# Interface changes in an antibody Fv against a Trypanosoma ubiquitin-like domain-containing protein

Target sequence: MTEGAAAQKITLRLTAKAGITETLPNMNCDPGETLGQVQARIKKKLKRPVLYLFVMRGSEGFIPTPDQTLESLLHAYAESDGQRELSIAVSTGIFHG

Starting Fv: VH: EVQLVESGGGLVQPGGSLRLSCAASGYTSETDVFNWVRQAPGKGLEWVGRIFPYYDMKQYSGKFKGRFTISADTSKNTAYLQMNSLRAEDTAVYYCARDTLIGDTYNEVWGQGTLVTVSS VL: DIQMTQSPSSLSASVGDRVTITCRSSQSLLFGGGINILEWYQQKPGKAPKLLIYKASTLQSGVPSRFSGSGSGTDFTLTISSLQPEDFATYYCFQGLYTPATFGQGTKVEIK

In silico complex, binder last:
């Protein structure tokens, strides 16, 4: 079987923040998966209806729109070009203003 | 009763730097969030960024492209906005706002604002 | 970036009028659990903004009940049921969910 040039998977390194006490193992994801799809998978696994995902770059946390692909987020926020990893903080905190 | 006092504003030349402070009185909470918001003369509100001090997590508007840095000192219940490479278009009143969760209710307090004028 | 568009940009009204201001977001603000992450602010000249409504429809403590918020997803409304003299101000919608957080352009409510 011959595949076209399929993009290499992206590793999500999950870190627990406010309101999350569960152990969060890494996720290996297709680069075309959206952040919204990832969020839905995590909500289902943790059985939580409200979760915030922050794409982390050092101490900077970014909440991108859910239609952005992991590949686009990798190009915007990855610490190193040689590693296909995103750091993601998971929280139940509610933010306004 | 919580109060916020901004300070550090003033007149500065283009290319200069200023550090704004936002000192909160009263209690602290691990749910504290400090937002910086600015308003140019006669214009609307513009979000600059925010910090979650107990997690040292920050967010910025990309408009400022690394020229502005937000930090906090939880021991002093104070947030900071470091502004570098200032330009005339950065002239504005800079507000801080502190949000915290008390039970299920948000408590939000704003400072009075501090004027930054960038002019030759 | 999420665009927050208010309508109208300004209006003139009399004390006692019902005032309606709309806000449209370029992205749905419906987050989870039926919660819309949308806020309304009031600002008077020379003063800091004041939070009126959060989560689209929840009235902030100390805000008069003549203020109400409604809407979901991308379309939101602030209503003042009977305008009072102290309500002449500029009103902003705000989304703080997606980065960068963004304000609407504002709606100035003036005395007719």
């Amino acid at each position: 079987m011959t595949e076209g040039a399929a993009a290499q998977k992206i590793t999500l390194r999950l870190t627990a923040k406010a309101g999350i006490t569960e152990t969060l193992p890494n996720m290996n994801c297709d680069p075309g998966e959206t952040l919204g799809q990832v969020q839905a998978r995590i909500k289902k696994k943790l059985k939580r209806p409200v979760l915030y995902l922050f794409v982390m770059r050092g101490s900077e946390g970014f909440i991108p729109t859910p239609d952005q692909t992991l590949e686009s987020l990798l190009h915007a926020y990855a610490e190193s070009d040689g590693q296909r990893e995103l750091s993601i903080a998971v929280s139940t905190g509610i933010f306004h203003g | 009763e919580v109060q916020l006092v901004e300070s550090g504003g003033g007149l500065v030349q283009p290319g200069g730097s200023l550090r704004l402070s936002c000192a909160a009185s009263g209690y602290t909470s691990e749910t504290d969030v400090f937002n910086w918001v600015r308003q140019a003369p006669g214009k609307g509100l513009e979000w600059v960024g925010r910090i979650f001090p107990y997690y040292d997590m920050k967010q910025y508007s990309g408009k400022f492209k690394g020229r502005f840095t937000i930090s906090a000192d939880t021991s002093k219940n104070t947030a900071y906005l470091q502004m570098n490479s200032l330009r005339a278009e950065d002239t504005a009143v800079y507000y801080c706002a502190r949000d915290t969760l008390i039970g299920d209710t948000y408590n939000e307090v704003w400072g009075q604002g501090t004027l930054v004028t960038v002019s030759s | 970036d999420i665009q927050m568009t208010q309508s109208p940009s300004s209006l003139s009204a009399s004390v006692g009028d019902r005032v309606t201001i709309t806000c449209r977001s370029s992205q749905s603000l419906l987050f989870g659990g039926g919660i819309n992450i949308l806020e309304w602010y009031q600002q008077k000249p020379g003063k800091a903004p004041k939070l009126l409504i959060y989560k689209a429809s929840t009235l902030q403590s100390g805000v008069p009940s003549r203020f109400s918020g409604s809407g979901s997803g991308t379309d939101f409304t602030l209503t003042i049921s009977s305008l009072q003299p102290e309500d002449f101000a500029t009103y902003y919608c705000f989304q703080g969910l997606y980065t960068p957080a963004t304000f609407g352009q504002g709606t100035k409510v003036e005395i007719k």

The site on this Trypanosoma protein includes strand residues Y52, F54 and M56, the stretch from S59 to P66, the loop at K17 and A18, and the C-terminal tail, I94 to G97. Binder residues are always labelled heavy or light, and all others belong to the target. Numbering is sequential along each chain. All structures are computational predictions, and all outcomes come from scoring their interfaces rather than from measurement.

## Light CDR3 and CDR2

Trial 1 makes the change light L97Q, replacing a leucine that rests against target Y52. The variant scores below the starting design. The glutamine only grazes Y52 and I63, which suggests that a polar amide is a poor substitute for hydrophobic contact here.

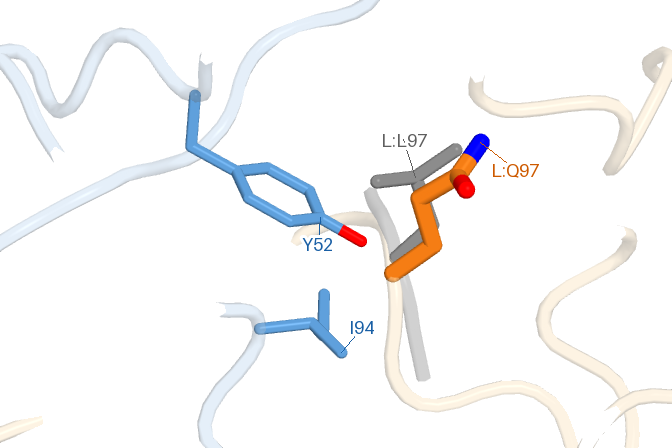
Light L97Q beside target Y52 and I94, with the old side chain gray, the new one orange and target residues blue. In every panel, a dashed line is a polar contact in that particular model; a bond that most other predictions lack is treated as absent in the text.

Trial 2 tests light K55S, at a lysine with no consistent target contact. Predicted binding is greatly reduced. The serine makes only marginal contact with target H96, and the contacts do not explain so large a loss.

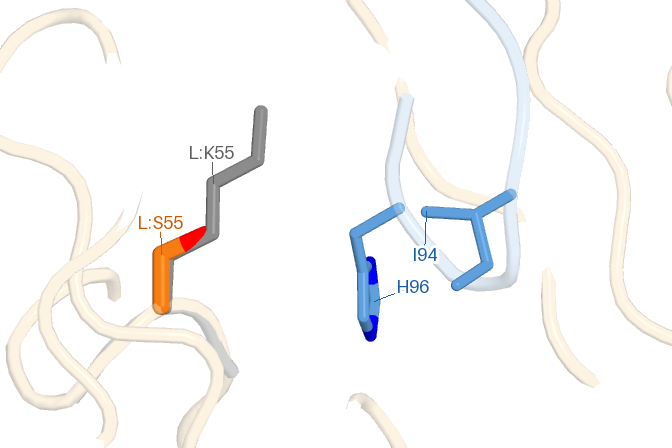
Light K55S with target I94 and H96.

## Heavy CDR2 and CDR1

Trial 3 introduces heavy K58E. The lysine forms backbone-to-backbone hydrogen bonds with target S59 and G61, and a further bond to S59. The change is computed to be strongly unfavorable. The backbone pairing survives, but the extra S59 bond disappears, the pose shifts and light F31 loses target V50. Placing a negative charge near target E60 may be responsible.

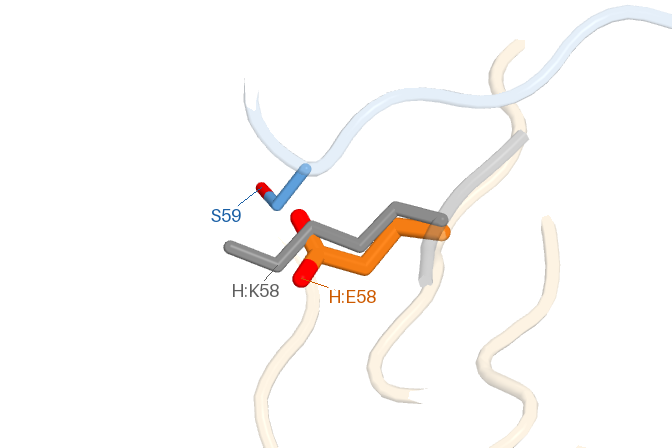
Heavy K58E with target S59.

In trial 4, heavy D32S replaces an aspartate that has no stable contact with the target. Predicted binding is essentially unchanged, so the starting design stays. The serine also finds no partner, which probably explains the tolerance. Elsewhere, the heavy Y55 backbone gains a hydrogen bond to target K17, while heavy K58 loses one to S59.

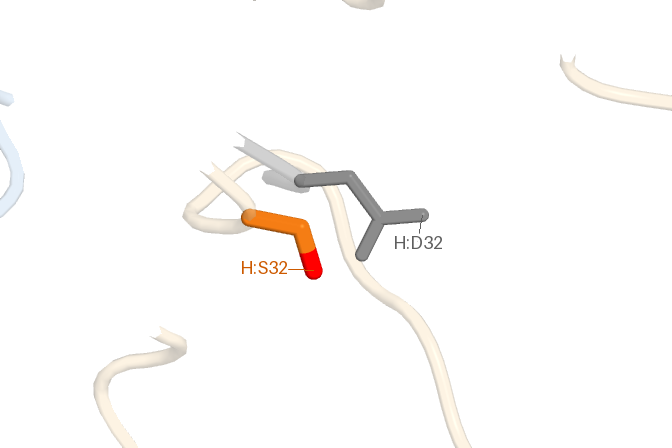
Heavy D32S, with no target residue near enough to draw.

Trial 5 makes heavy Y55E, where the tyrosine lies against target A18. The change is predicted to boost binding and is carried forward. The glutamate contacts both K17 and A18, hydrogen bonding to the A18 backbone and, through its own backbone, to K17. Heavy K58 again loses a bond to S59. The added polar contacts, perhaps helped by an acid near the target lysine, likely outweigh that loss.

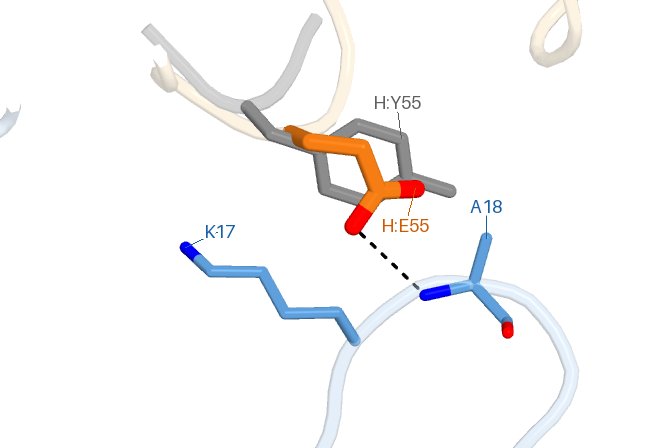
Heavy Y55E with target K17 and A18.

## Around the target's C-terminal tail

Trial 6 tests light E39R, at a glutamate that only brushes target H96 in the best design so far. The variant scores about level with that design and is not kept. The arginine contacts G97 and hydrogen bonds to its backbone, and light I37 also reaches G97. The cost of accommodating a long, charged side chain may offset these gains.

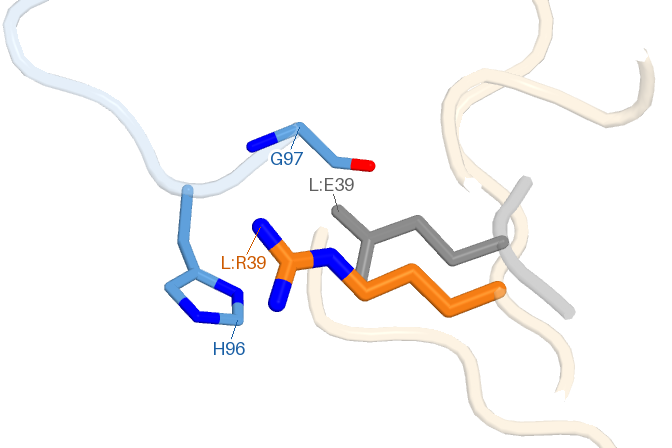
Light E39R with target H96 and G97.

Trial 7 combines heavy R50H with light T99L. The arginine lies against target F95, while the threonine contacts F62 and hydrogen bonds to the I63 backbone through both its backbone and its side chain. The pair is far inferior by the score. No reliable pose emerges, so the new contacts are unknown. Leucine lacks the hydroxyl that bonds to I63, and histidine is shorter than arginine, but neither change can be singled out.

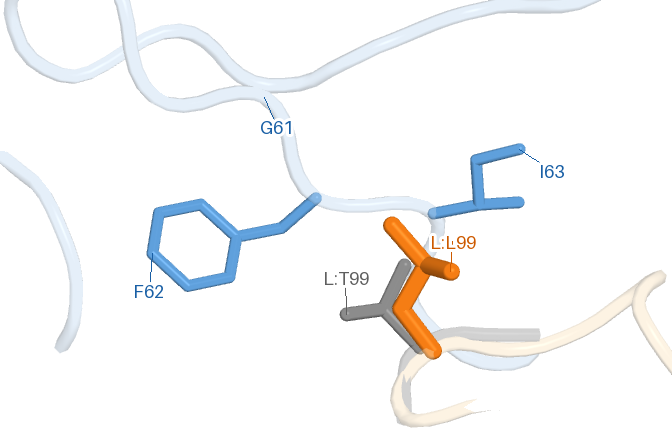
Light T99L, overlaid on the earlier design's pose, with target G61, F62 and I63.

Trial 8 pairs heavy R50Y with light G96F. Both original residues meet target F95, the glycine only faintly. Together the changes are predicted to diminish binding sharply, and the placement of the Fv is again uncertain. Two new aromatic rings may crowd the space around F95, although losing heavy R50, as in trial 7, could also matter.

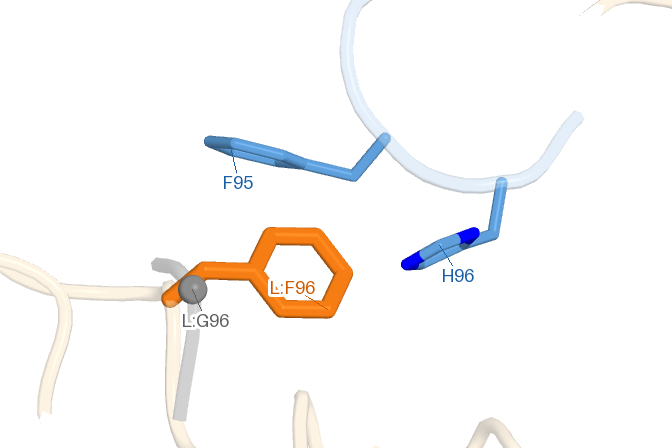
Light G96F, overlaid on the earlier design's pose, with target F95 and H96.

## The target's strands and the adjoining tail

Trial 9 introduces heavy M57I, at a methionine touching target F54, M56 and G61. Predicted binding is improved, and the change joins heavy Y55E in the best design so far. The isoleucine keeps F54 and M56 but leaves G61, and heavy F52 now reaches target F54. A compact, branched side chain seems to fit this hydrophobic patch more snugly.

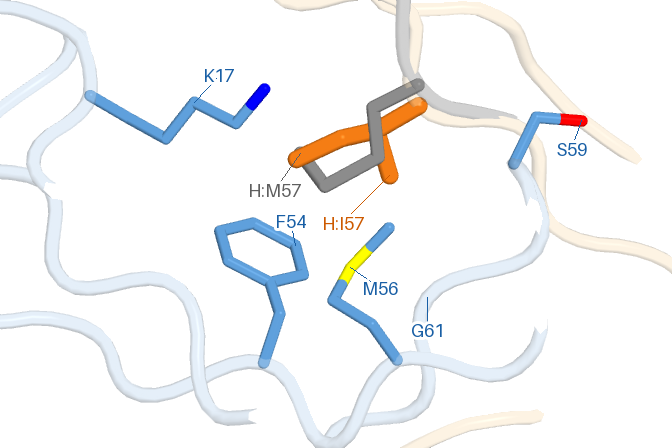
Heavy M57I with target K17, F54, M56, S59 and G61.

In trial 10, light F31Y adds a hydroxyl to a residue that contacts target V50, L51 and Y52 and bonds through its backbone to K43. The change is computed to be neutral and is set aside. The tyrosine keeps Y52 and hydrogen bonds to Q39, but gives up the other partners. Heavy I57 gains contact with K17, and heavy Y106 bonds to the G97 backbone. Gains and losses appear to balance.

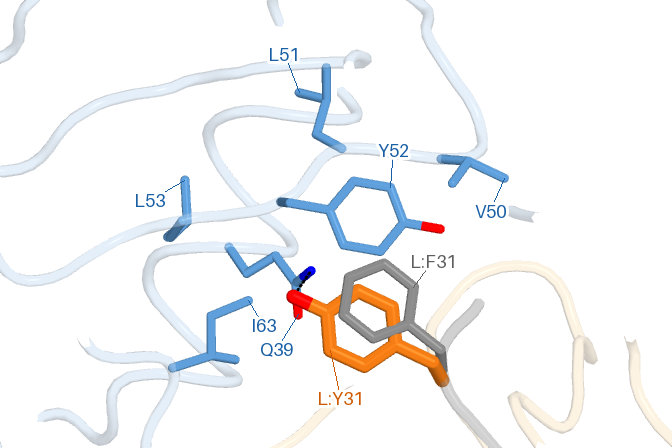
Light F31Y with target Q39, V50, L51, Y52, L53 and I63.

Trial 11 combines heavy E108Q with the framework change light Y54F. Both original residues barely reach target H96. The score hardly moves, and neither change is kept. The glutamine remains peripheral, while the phenylalanine settles against H96. Either both changes matter little or their effects cancel.

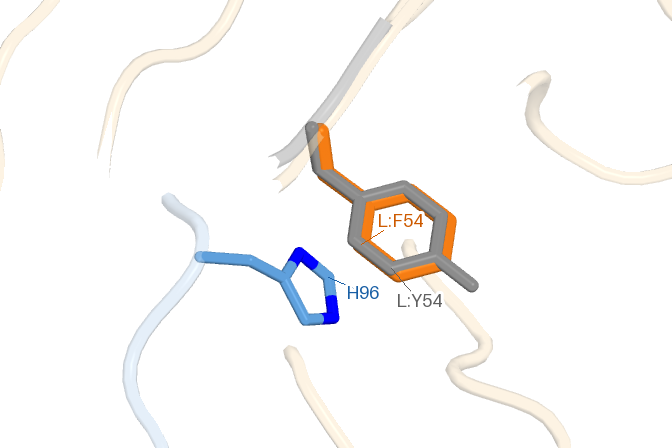
Light Y54F with target H96.

Trial 12 tests heavy F52V, at a ring that contacts target F54 and F95. Predicted binding is about the same, so the phenylalanine stays. The valine touches I94 and F95, while heavy I57 trades M56 for K17. A smaller hydrophobic residue apparently suffices, perhaps because contact with F95 persists.

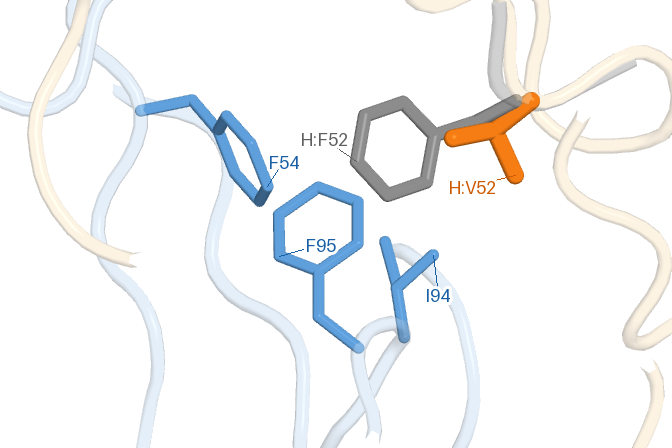
Heavy F52V with target F54, I94 and F95.

Trial 13 makes heavy I57F, replacing the isoleucine that sits on target F54 and M56. The variant scores far below the best design so far. The phenylalanine keeps both contacts and adds G61, but heavy F52 loses F54, and heavy K65 comes close to the like-charged target R57. The ring probably disturbs its neighbors, suggesting that shape matters here as well as hydrophobicity.

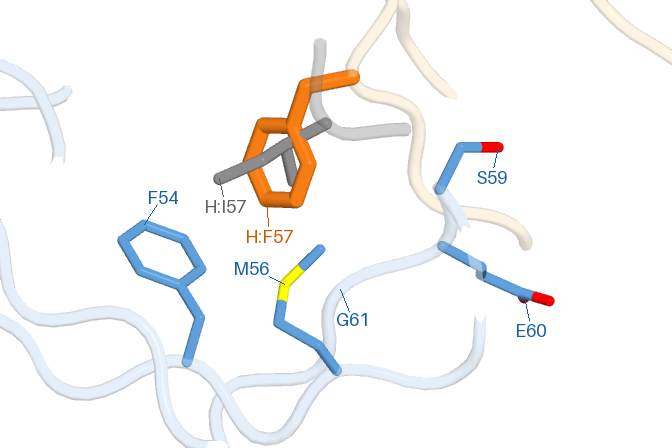
Heavy I57F with target F54, M56, S59, E60 and G61.

## Light CDR1 and CDR3, and heavy CDR2

Trial 14 pairs light I37M with light L97F. The isoleucine skims target Y52, H96 and G97, and the leucine rests on Y52. The pair is computed to be favorable, and both changes are kept. The methionine lies against G97, and the phenylalanine spans Y52, I63 and F95. Light L38 gains a backbone-to-backbone hydrogen bond with G97, heavy K58 regains its S59 bond, and light Q27 switches from packing to hydrogen bonding at T65. Heavy R50 loses F95, and light F31 loses V50. Fuller hydrophobic packing around the tail is a plausible cause, but the two contributions cannot be separated.

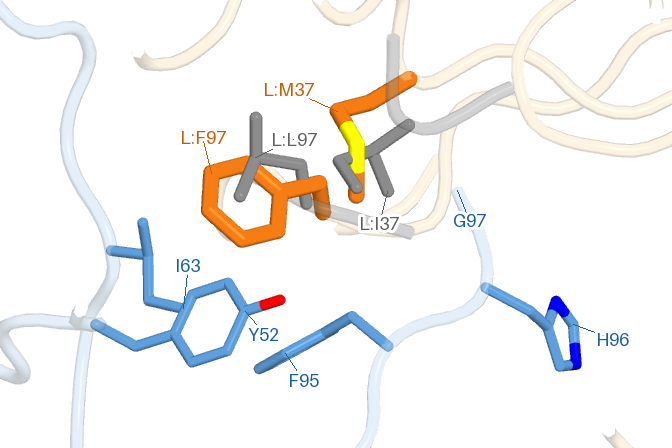
Light L97F and light I37M with target Y52, I63, F95, H96 and G97.

Trial 15 introduces heavy D56Y, at an aspartate in slight contact with target S59. The variant is comparable by the score and is not adopted. The tyrosine only brushes K17 and S59, so it probably sits too far out to add much. Heavy V33 loses I94, and the bonds from heavy K58 to S59 and light Q27 to T65 lapse without evident cost.

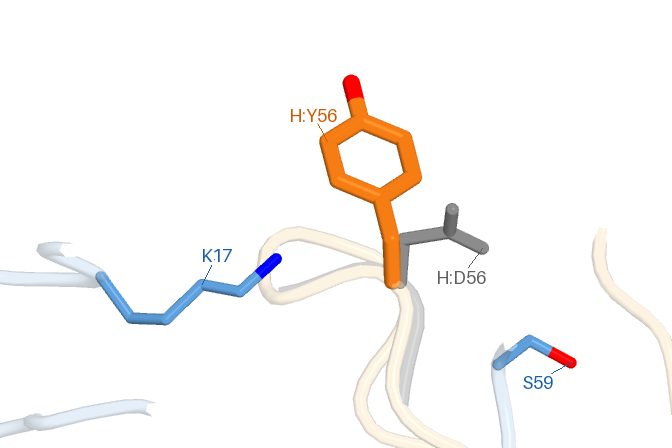
Heavy D56Y with target K17 and S59.

## The whole interface

The best design overall comes from trial 14 and carries heavy Y55E, heavy M57I, light I37M and light L97F. It scores far above the start, and its interface is predicted with confidence.

Final Fv: VH: EVQLVESGGGLVQPGGSLRLSCAASGYTSETDVFNWVRQAPGKGLEWVGRIFPYEDIKQYSGKFKGRFTISADTSKNTAYLQMNSLRAEDTAVYYCARDTLIGDTYNEVWGQGTLVTVSS VL: DIQMTQSPSSLSASVGDRVTITCRSSQSLLFGGGINMLEWYQQKPGKAPKLLIYKASTLQSGVPSRFSGSGSGTDFTLTISSLQPEDFATYYCFQGFYTPATFGQGTKVEIK

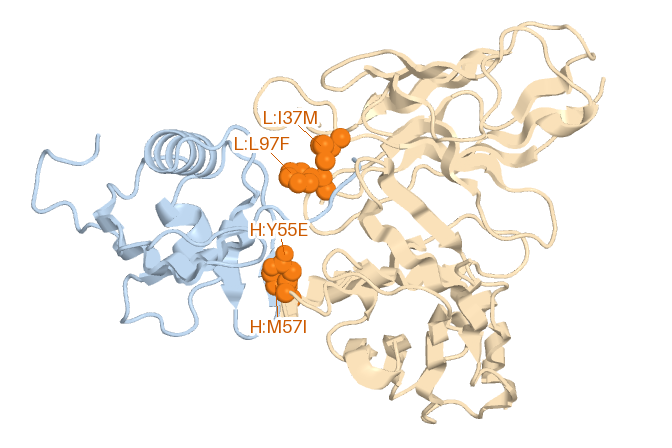
The final complex, with the target pale blue, the binder pale orange and side chains that differ from the start as orange spheres.

The predictions favor a binder that pairs with the target backbone, through heavy K58 at S59 and G61 and light T99 at I63. It also surrounds the tail: heavy Y106 covers I94 to H96, while heavy D99, heavy E108 and light E39 hydrogen bond to H96. The preferred side chains are glutamate at heavy 55 beside K17 and A18, a compact aliphatic residue at heavy 57 on F54 and M56, and, as a pair, methionine at light 37 and phenylalanine at light 97.

Heavy 32, 52 and 56 and light 31 and 39 tolerate the substitutions tried, without gain. The predictions disfavor an acid at heavy 58, an aromatic ring at heavy 57, glutamine at light 97 and serine at light 55. They also disfavor replacing heavy R50 together with either light T99L or light G96F.